Side-chain swaps in a minibinder for myotubularin related protein 7

The target was myotubularin related protein 7, with the sequence: MEHIRTPKVENVRLVDRVSPKKAALGTLYLTATHVIFVENSPDTRKETWILHSQISTIEKQATTATGCPLLIRCKNFQIIQLIIPQERDCHDVYISLIRLARPGS

The starting minibinder was: GFLKAIKKQAKKQSKKKLKEVEKMFDNLNEDVSFTLASAEDRRKGIYVFLIPDKKTKTVVVFWSENGKNRIKELSKKEMKEAKKIFKEVRKAQ

Modelled complex:
Amino acid sequence: MEHIRTPKVENVRLVDRVSPKKAALGTLYLTATHVIFVENSPDTRKETWILHSQISTIEKQATTATGCPLLIRCKNFQIIQLIIPQERDCHDVYISLIRLARPGS
Amino acid sequence: GFLKAIKKQAKKQSKKKLKEVEKMFDNLNEDVSFTLASAEDRRKGIYVFLIPDKKTKTVVVFWSENGKNRIKELSKKEMKEAKKIFKEVRKAQ
Repeated sequence: MEHIRTPKVENVRLVDRVSPKKAALGTLYLTATHVIFVENSPDTRKETWILHSQISTIEKQATTATGCPLLIRCKNFQIIQLIIPQERDCHDVYISLIRLARPGS
Repeated sequence: GFLKAIKKQAKKQSKKKLKEVEKMFDNLNEDVSFTLASAEDRRKGIYVFLIPDKKTKTVVVFWSENGKNRIKELSKKEMKEAKKIFKEVRKAQ
């Protein structure tokens, strides 16, 4: 069993890098194998699943009034930006992802 | 469903690990996830995760089923059913 200190973060925004105005509000989950984002909308419940092994880079960007941005680039060229409302949570997620994904082979 | 996935992985756990999961259902004071699928099963794409939330006193289950990823936030009744499965498997060992 693995211990992940911040396995769930609410009120995270997932930003579409192609069309930034289509940001989705949802909940971020961290597991031993995946980063999982679930949209809050009960009708759609769209889910985004990213294997840790598919992450190339993780960048923690400067905190703004809208939150703490975390940029994730994947080996399949997918680019995901998460905006985490509390810097403490963003830091914990970033540290956890660095440990779990081990970016830079 | 999720109960079958939980039971299948519970049968592969030690008594000590099963007690840890039972205590998690009894005391939702830590936000510490549990990975129930073995490394061998995860290589096959089989996942079962239990994610407690101390703020809401709930557990979310992630599991794979027929090549599809599933998620469910457990009701109080469902949490009792899940705990019962871990207890029954532990006592059957």

All structures and effects were computed, and none was measured by experiment.

In the first trial, Ile51Leu + Asp53Glu + Phe62Tyr was estimated to diminish binding sharply. The binder's Ile51 had rested on target Pro7 and Tyr29, Asp53 had formed a salt bridge with target Lys8, and Phe62 had lain against target Tyr29, Ile36 and Trp49. Although conservative, the swaps left no reliable bound structure, suggesting that this strand surface demanded a close fit.

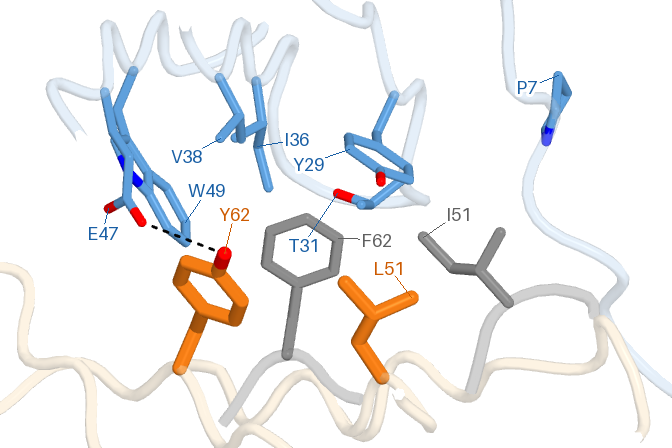
Phe62Tyr and Ile51Leu near target Pro7, Tyr29, Ile36 and Trp49, with old side chains gray, new ones orange and target residues blue. Throughout, dashed lines are the polar contacts of just the one model drawn; only those that persist from model to model count as bonds in the text.

Benchmarked against the starting design, Lys17Asn + Lys55Gln ranked higher for predicted binding and became the working design. Binder residue 17, in the second helix, lay against target Met1 before and after, while loop residue 55 made no lasting contact. Elsewhere, binder Glu20 gained a hydrogen bond to target His3, and Val32 reached target Ile4 and Arg5. Shedding positive charge may have helped the binder approach this amino-terminal segment.

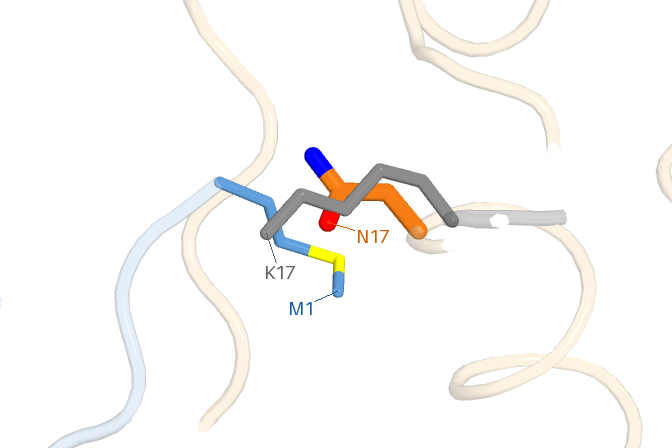
Lys17Asn beside target Met1.

With Glu20Leu + Phe62Lys, predicted engagement faded drastically, and the complex could not be modelled with confidence. Leucine could not reproduce the hydrogen bond from binder Glu20 to target His3. Lysine put a charge where a ring had covered target Ile36 and Trp49, probably a poor match for that nonpolar patch.

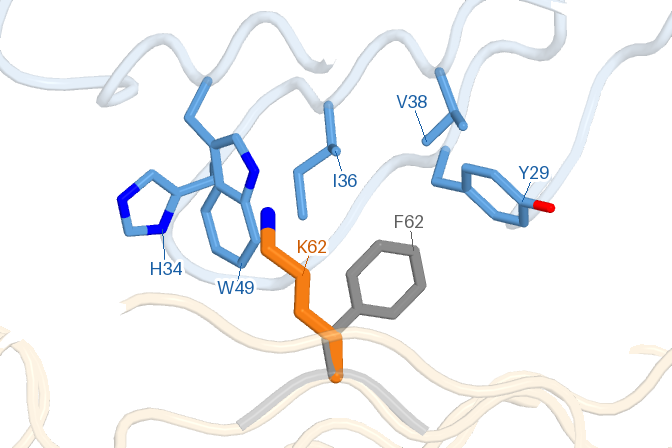
Phe62Lys, laid onto the earlier design's pose, near target Tyr29, Ile36 and Trp49.

With Gln13Lys + Leu36Gln, association seemed to deteriorate greatly. The binder's Gln13 had grazed target Met1, and Leu36, on the first strand, had pressed against it. Neither replacement kept steady contact, and binder Val21 lost Met1 too. The methionine apparently preferred hydrocarbon neighbors to a polar glutamine.

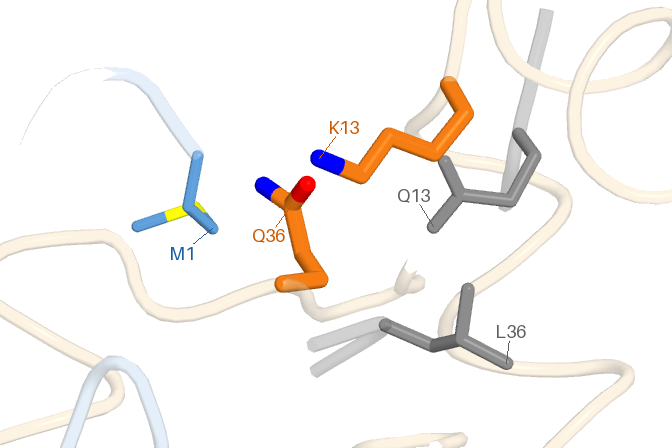
Leu36Gln and Gln13Lys around target Met1.

Relative to the working design, Glu20Gln + Arg42Trp was predicted to strongly disfavor complex formation. Binder residue 20 exchanged its hydrogen bond to target His3 for contact with Met1. Arg42, in the third helix, had formed a salt bridge with target Glu2, whereas tryptophan lay against target Thr33, His34 and Leu51. Broader packing apparently failed to repay the lost polar pairings.

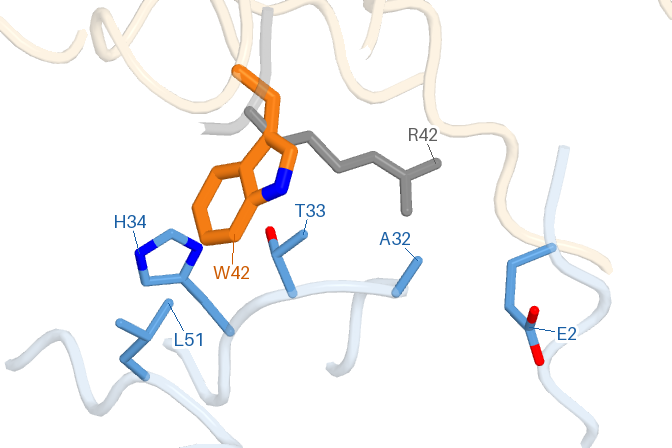
Arg42Trp among target Glu2, Thr33, His34 and Leu51.

Predicted binding after Ser33Asn + Ile51Leu deteriorated severely, with no dependable placement of the binder. Its Ser33, on the first strand, had shared a backbone hydrogen bond with target Ile4. Asparagine may have crowded that pairing, or leucine's different branching may have fitted poorly over target Pro7 and Tyr29.

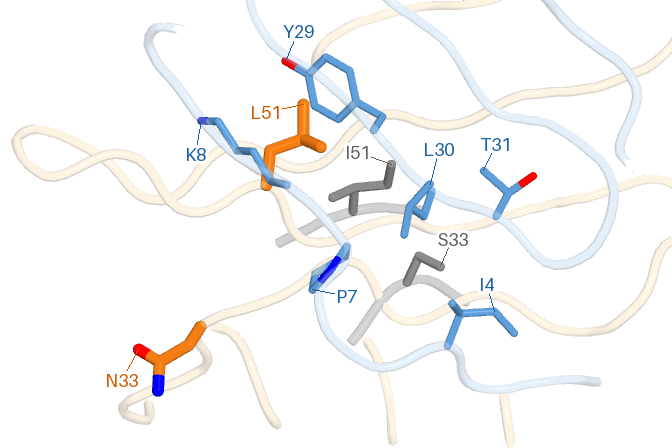
Ser33Asn and Ile51Leu, laid onto the earlier design's pose, near target Ile4, Pro7 and Tyr29.

Gln13Lys + Ser33Pro + Thr35Ser was estimated to reduce binding steeply and gave no trustworthy complex. The binder's Ser33 and Thr35 had paired, backbone to backbone, with target Ile4 and Glu2. Proline lacks an amide hydrogen and suits strands poorly, so it plausibly broke this pairing, though the other swaps may have contributed.

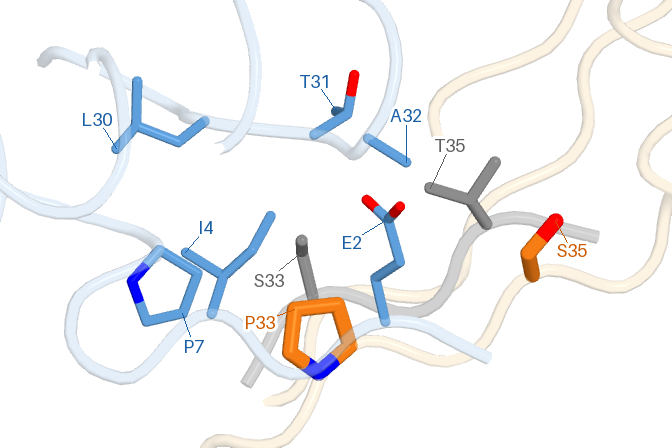
Ser33Pro and Thr35Ser alongside target Glu2, Ile4 and Pro7.

The Asp31Glu + Ser33Lys variant ranked below the working design for predicted binding. The binder's loop residue 31 lost its light contact with target Ile4 through Pro7. Lys33 hydrogen-bonded to the Ile4 backbone and lay against Ile4 and Pro7, but binder Glu20 lost its bond to target His3. The longer side chains may have shifted the target's terminal segment.

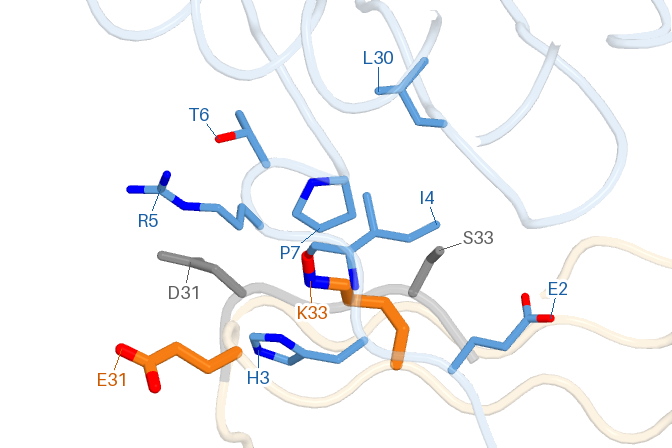
Ser33Lys and Asp31Glu near target Ile4, Arg5, Thr6 and Pro7.

With Glu20Arg + Arg42Leu, engagement was expected to fall off sharply, and no convincing bound arrangement emerged. One swap reversed the charge of the binder's partner for target His3, and the other removed the charge paired with target Glu2. As in the trial with Glu20Gln + Arg42Trp, both positions changed together, so their effects could not be separated.

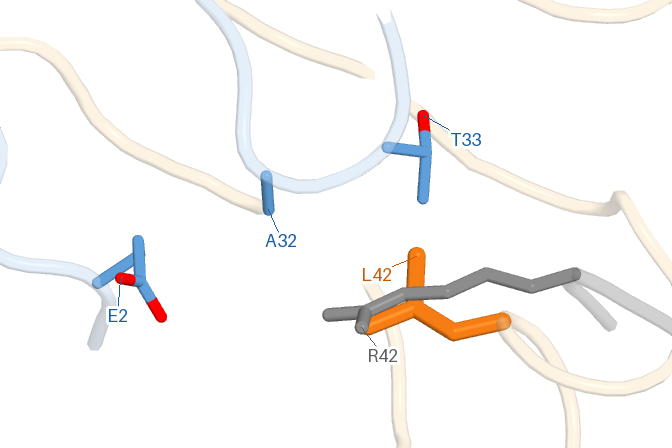
Arg42Leu near target Glu2, Ala32 and Thr33.

With Glu20Gln + Ser33Ile, association seemed to weaken. The binder's Gln20 only brushed target Met1 and made no hydrogen bond to His3. Ile33 leaned on target Thr31 without the former backbone bond to Ile4, suggesting that a bulkier residue disturbed the strand pairing.

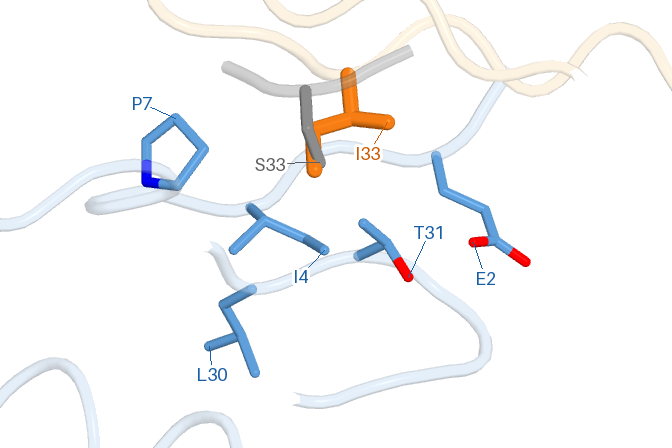
Ser33Ile near target Ile4, Pro7 and Thr31.

Asn17Phe + Asp31Lys + Ser33Pro appeared to disfavor complex formation heavily, leaving the binder's position uncertain. The swaps introduced a ring at a position facing target Met1, a positive charge in the loop near target Arg5, and proline in the strand paired with target Ile4. Any of these could have been responsible.

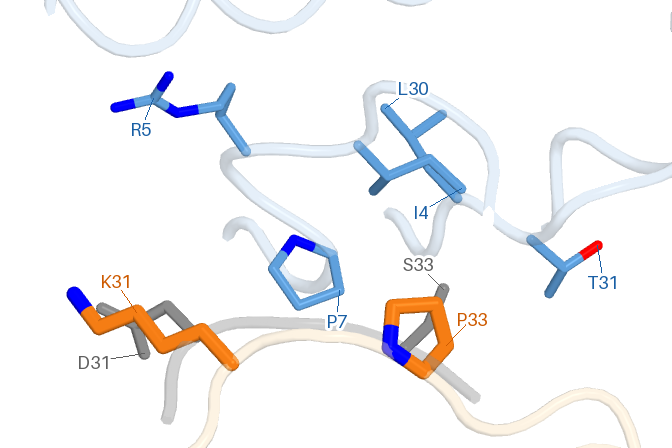
Ser33Pro and Asp31Lys near target Ile4, Arg5 and Pro7.

Computed binding after Phe34Leu + Tyr47Thr declined. The binder's Leu34 kept the phenylalanine's contacts with target Met1 and His3. On the second strand, Tyr47 had covered target Thr33 and His34, but threonine scarcely reached Thr33. Lost reach was the more visible explanation, although leucine's smaller surface may also have mattered.

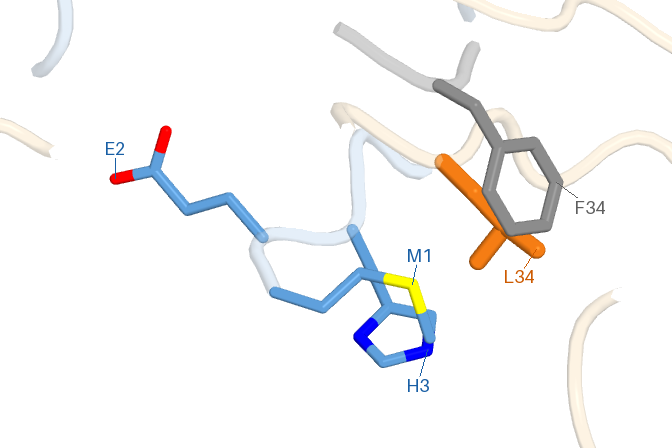
Phe34Leu beside target Met1, Glu2 and His3.

Asn17Glu + Phe49Ser + Gln55Lys was estimated to boost binding greatly, and this variant became the working design. The binder's Glu17 stayed against target Met1 and added a hydrogen bond to its backbone, as might suit a carboxylate near a chain's amino terminus. Ser49 kept the ring's contact with target Thr31, and the restored Lys55 grazed target Glu10. Binder Arg42 gained a hydrogen bond to the target's Ala32 backbone, and Ile71 reached target Glu47. The smaller serine may have let the surfaces settle closer, but no swap was tested alone.

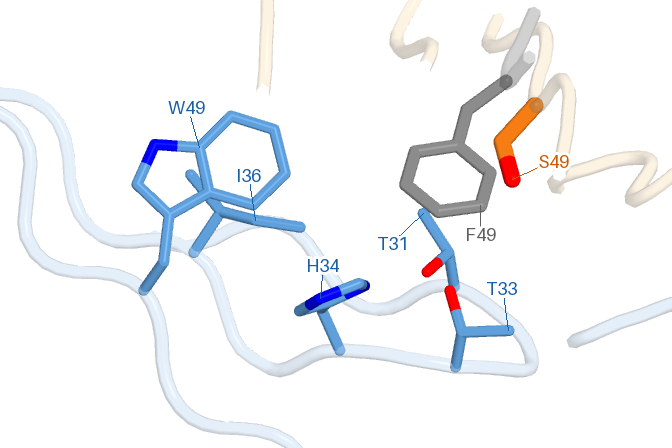
Phe49Ser near target Thr31, Thr33, His34 and Ile36.

Against this new working design, Thr35Leu + Phe62Leu ranked far lower for predicted binding and yielded no credible complex. The binder's Thr35 had bridged two target segments, hydrogen-bonding to the backbones of Glu2 and Ala32, while Phe62 had spanned target Tyr29, Thr31, Ile36 and Trp49. Leucine offered neither the hydroxyl of one nor the flat face of the other.

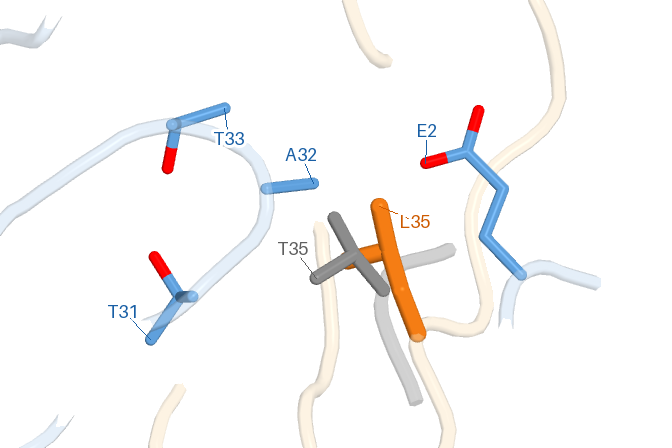
Thr35Leu near target Glu2, Thr31, Ala32 and Thr33.

With Glu17Ser + Leu36Glu + Arg70Lys, predicted engagement dropped markedly. The binder's Ser17 lost the hydrogen bond to target Met1 and hardly touched it, and Glu36 lost steady contact. Residue 70 skimmed target Trp49 as before. The salt bridge from binder Arg42 to target Glu2 also vanished, as did hydrogen bonds from Ser33 and Thr35, suggesting that loosening Met1 unsettled the neighboring interface.

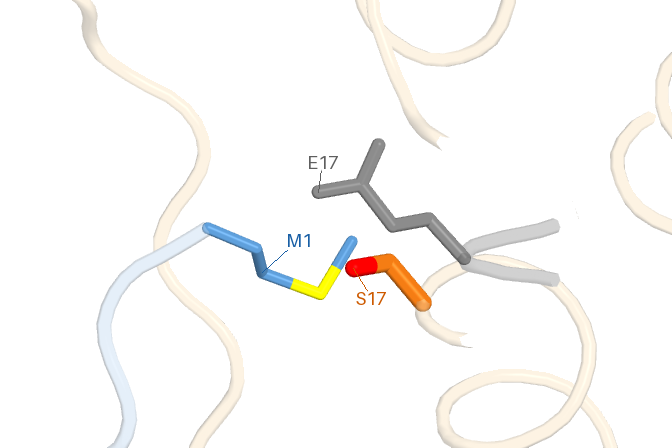
Glu17Ser beside target Met1.

With Gln13Ile + Val32Tyr + Ser33Arg, association seemed to worsen substantially. Neither Ile13 nor Tyr32 held the target steadily, whereas binder Val32 had rested on target His3 and Arg5. Arg33 touched target Ile4, Thr6 and Pro7 and hydrogen-bonded to the Arg5 backbone, but serine's bonds to target Ile4 and Leu30 were gone. Binder Glu17 lost its bond to Met1 as well, so the added bulk may have displaced the terminal segment.

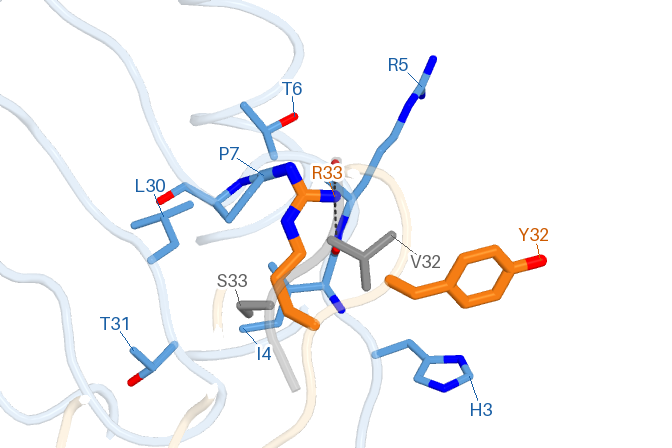
Ser33Arg and Val32Tyr near target His3, Ile4, Arg5 and Pro7.

The best design overall came from the Asn17Glu + Phe49Ser + Gln55Lys trial. It differed from the start only by Lys17Glu + Phe49Ser and was predicted to bind far better, with a confidently modelled interface.

Its sequence was: GFLKAIKKQAKKQSKKELKEVEKMFDNLNEDVSFTLASAEDRRKGIYVSLIPDKKTKTVVVFWSENGKNRIKELSKKEMKEAKKIFKEVRKAQ

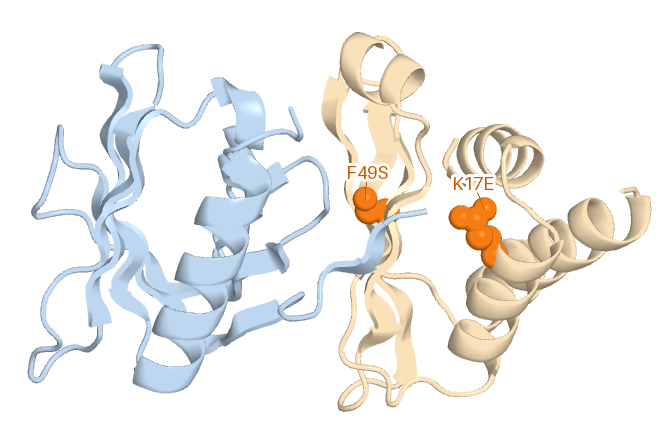
The final complex, with the target pale blue, the binder pale orange and side chains differing from the start as orange spheres.

The predictions favored a binder that gripped the target's amino terminus and covered the adjoining sheet, although swaps always came in groups and individual preferences remained inferences. Target Met1 was best served by glutamate at binder position 17 and nonpolar side chains at 21, 34 and 36, with Glu20 and Val32 against target His3. Small hydroxyl-bearing residues at binder positions 33 and 35 suited the strand pairing with target Ile4 and Glu2, and arginine at 42 complemented Glu2. Over the sheet, the favored binder residues were Tyr47 against target His34, a small Ser49 against Thr31, Ile51 against Pro7 and Tyr29, Asp53 opposite Lys8, and Phe62 across Tyr29, Ile36 and Trp49. The changes to avoid were proline or added bulk at binder position 33, polar residues at 36, loss of the charges at 20 and 42, and even close substitutes for Ile51 and Phe62.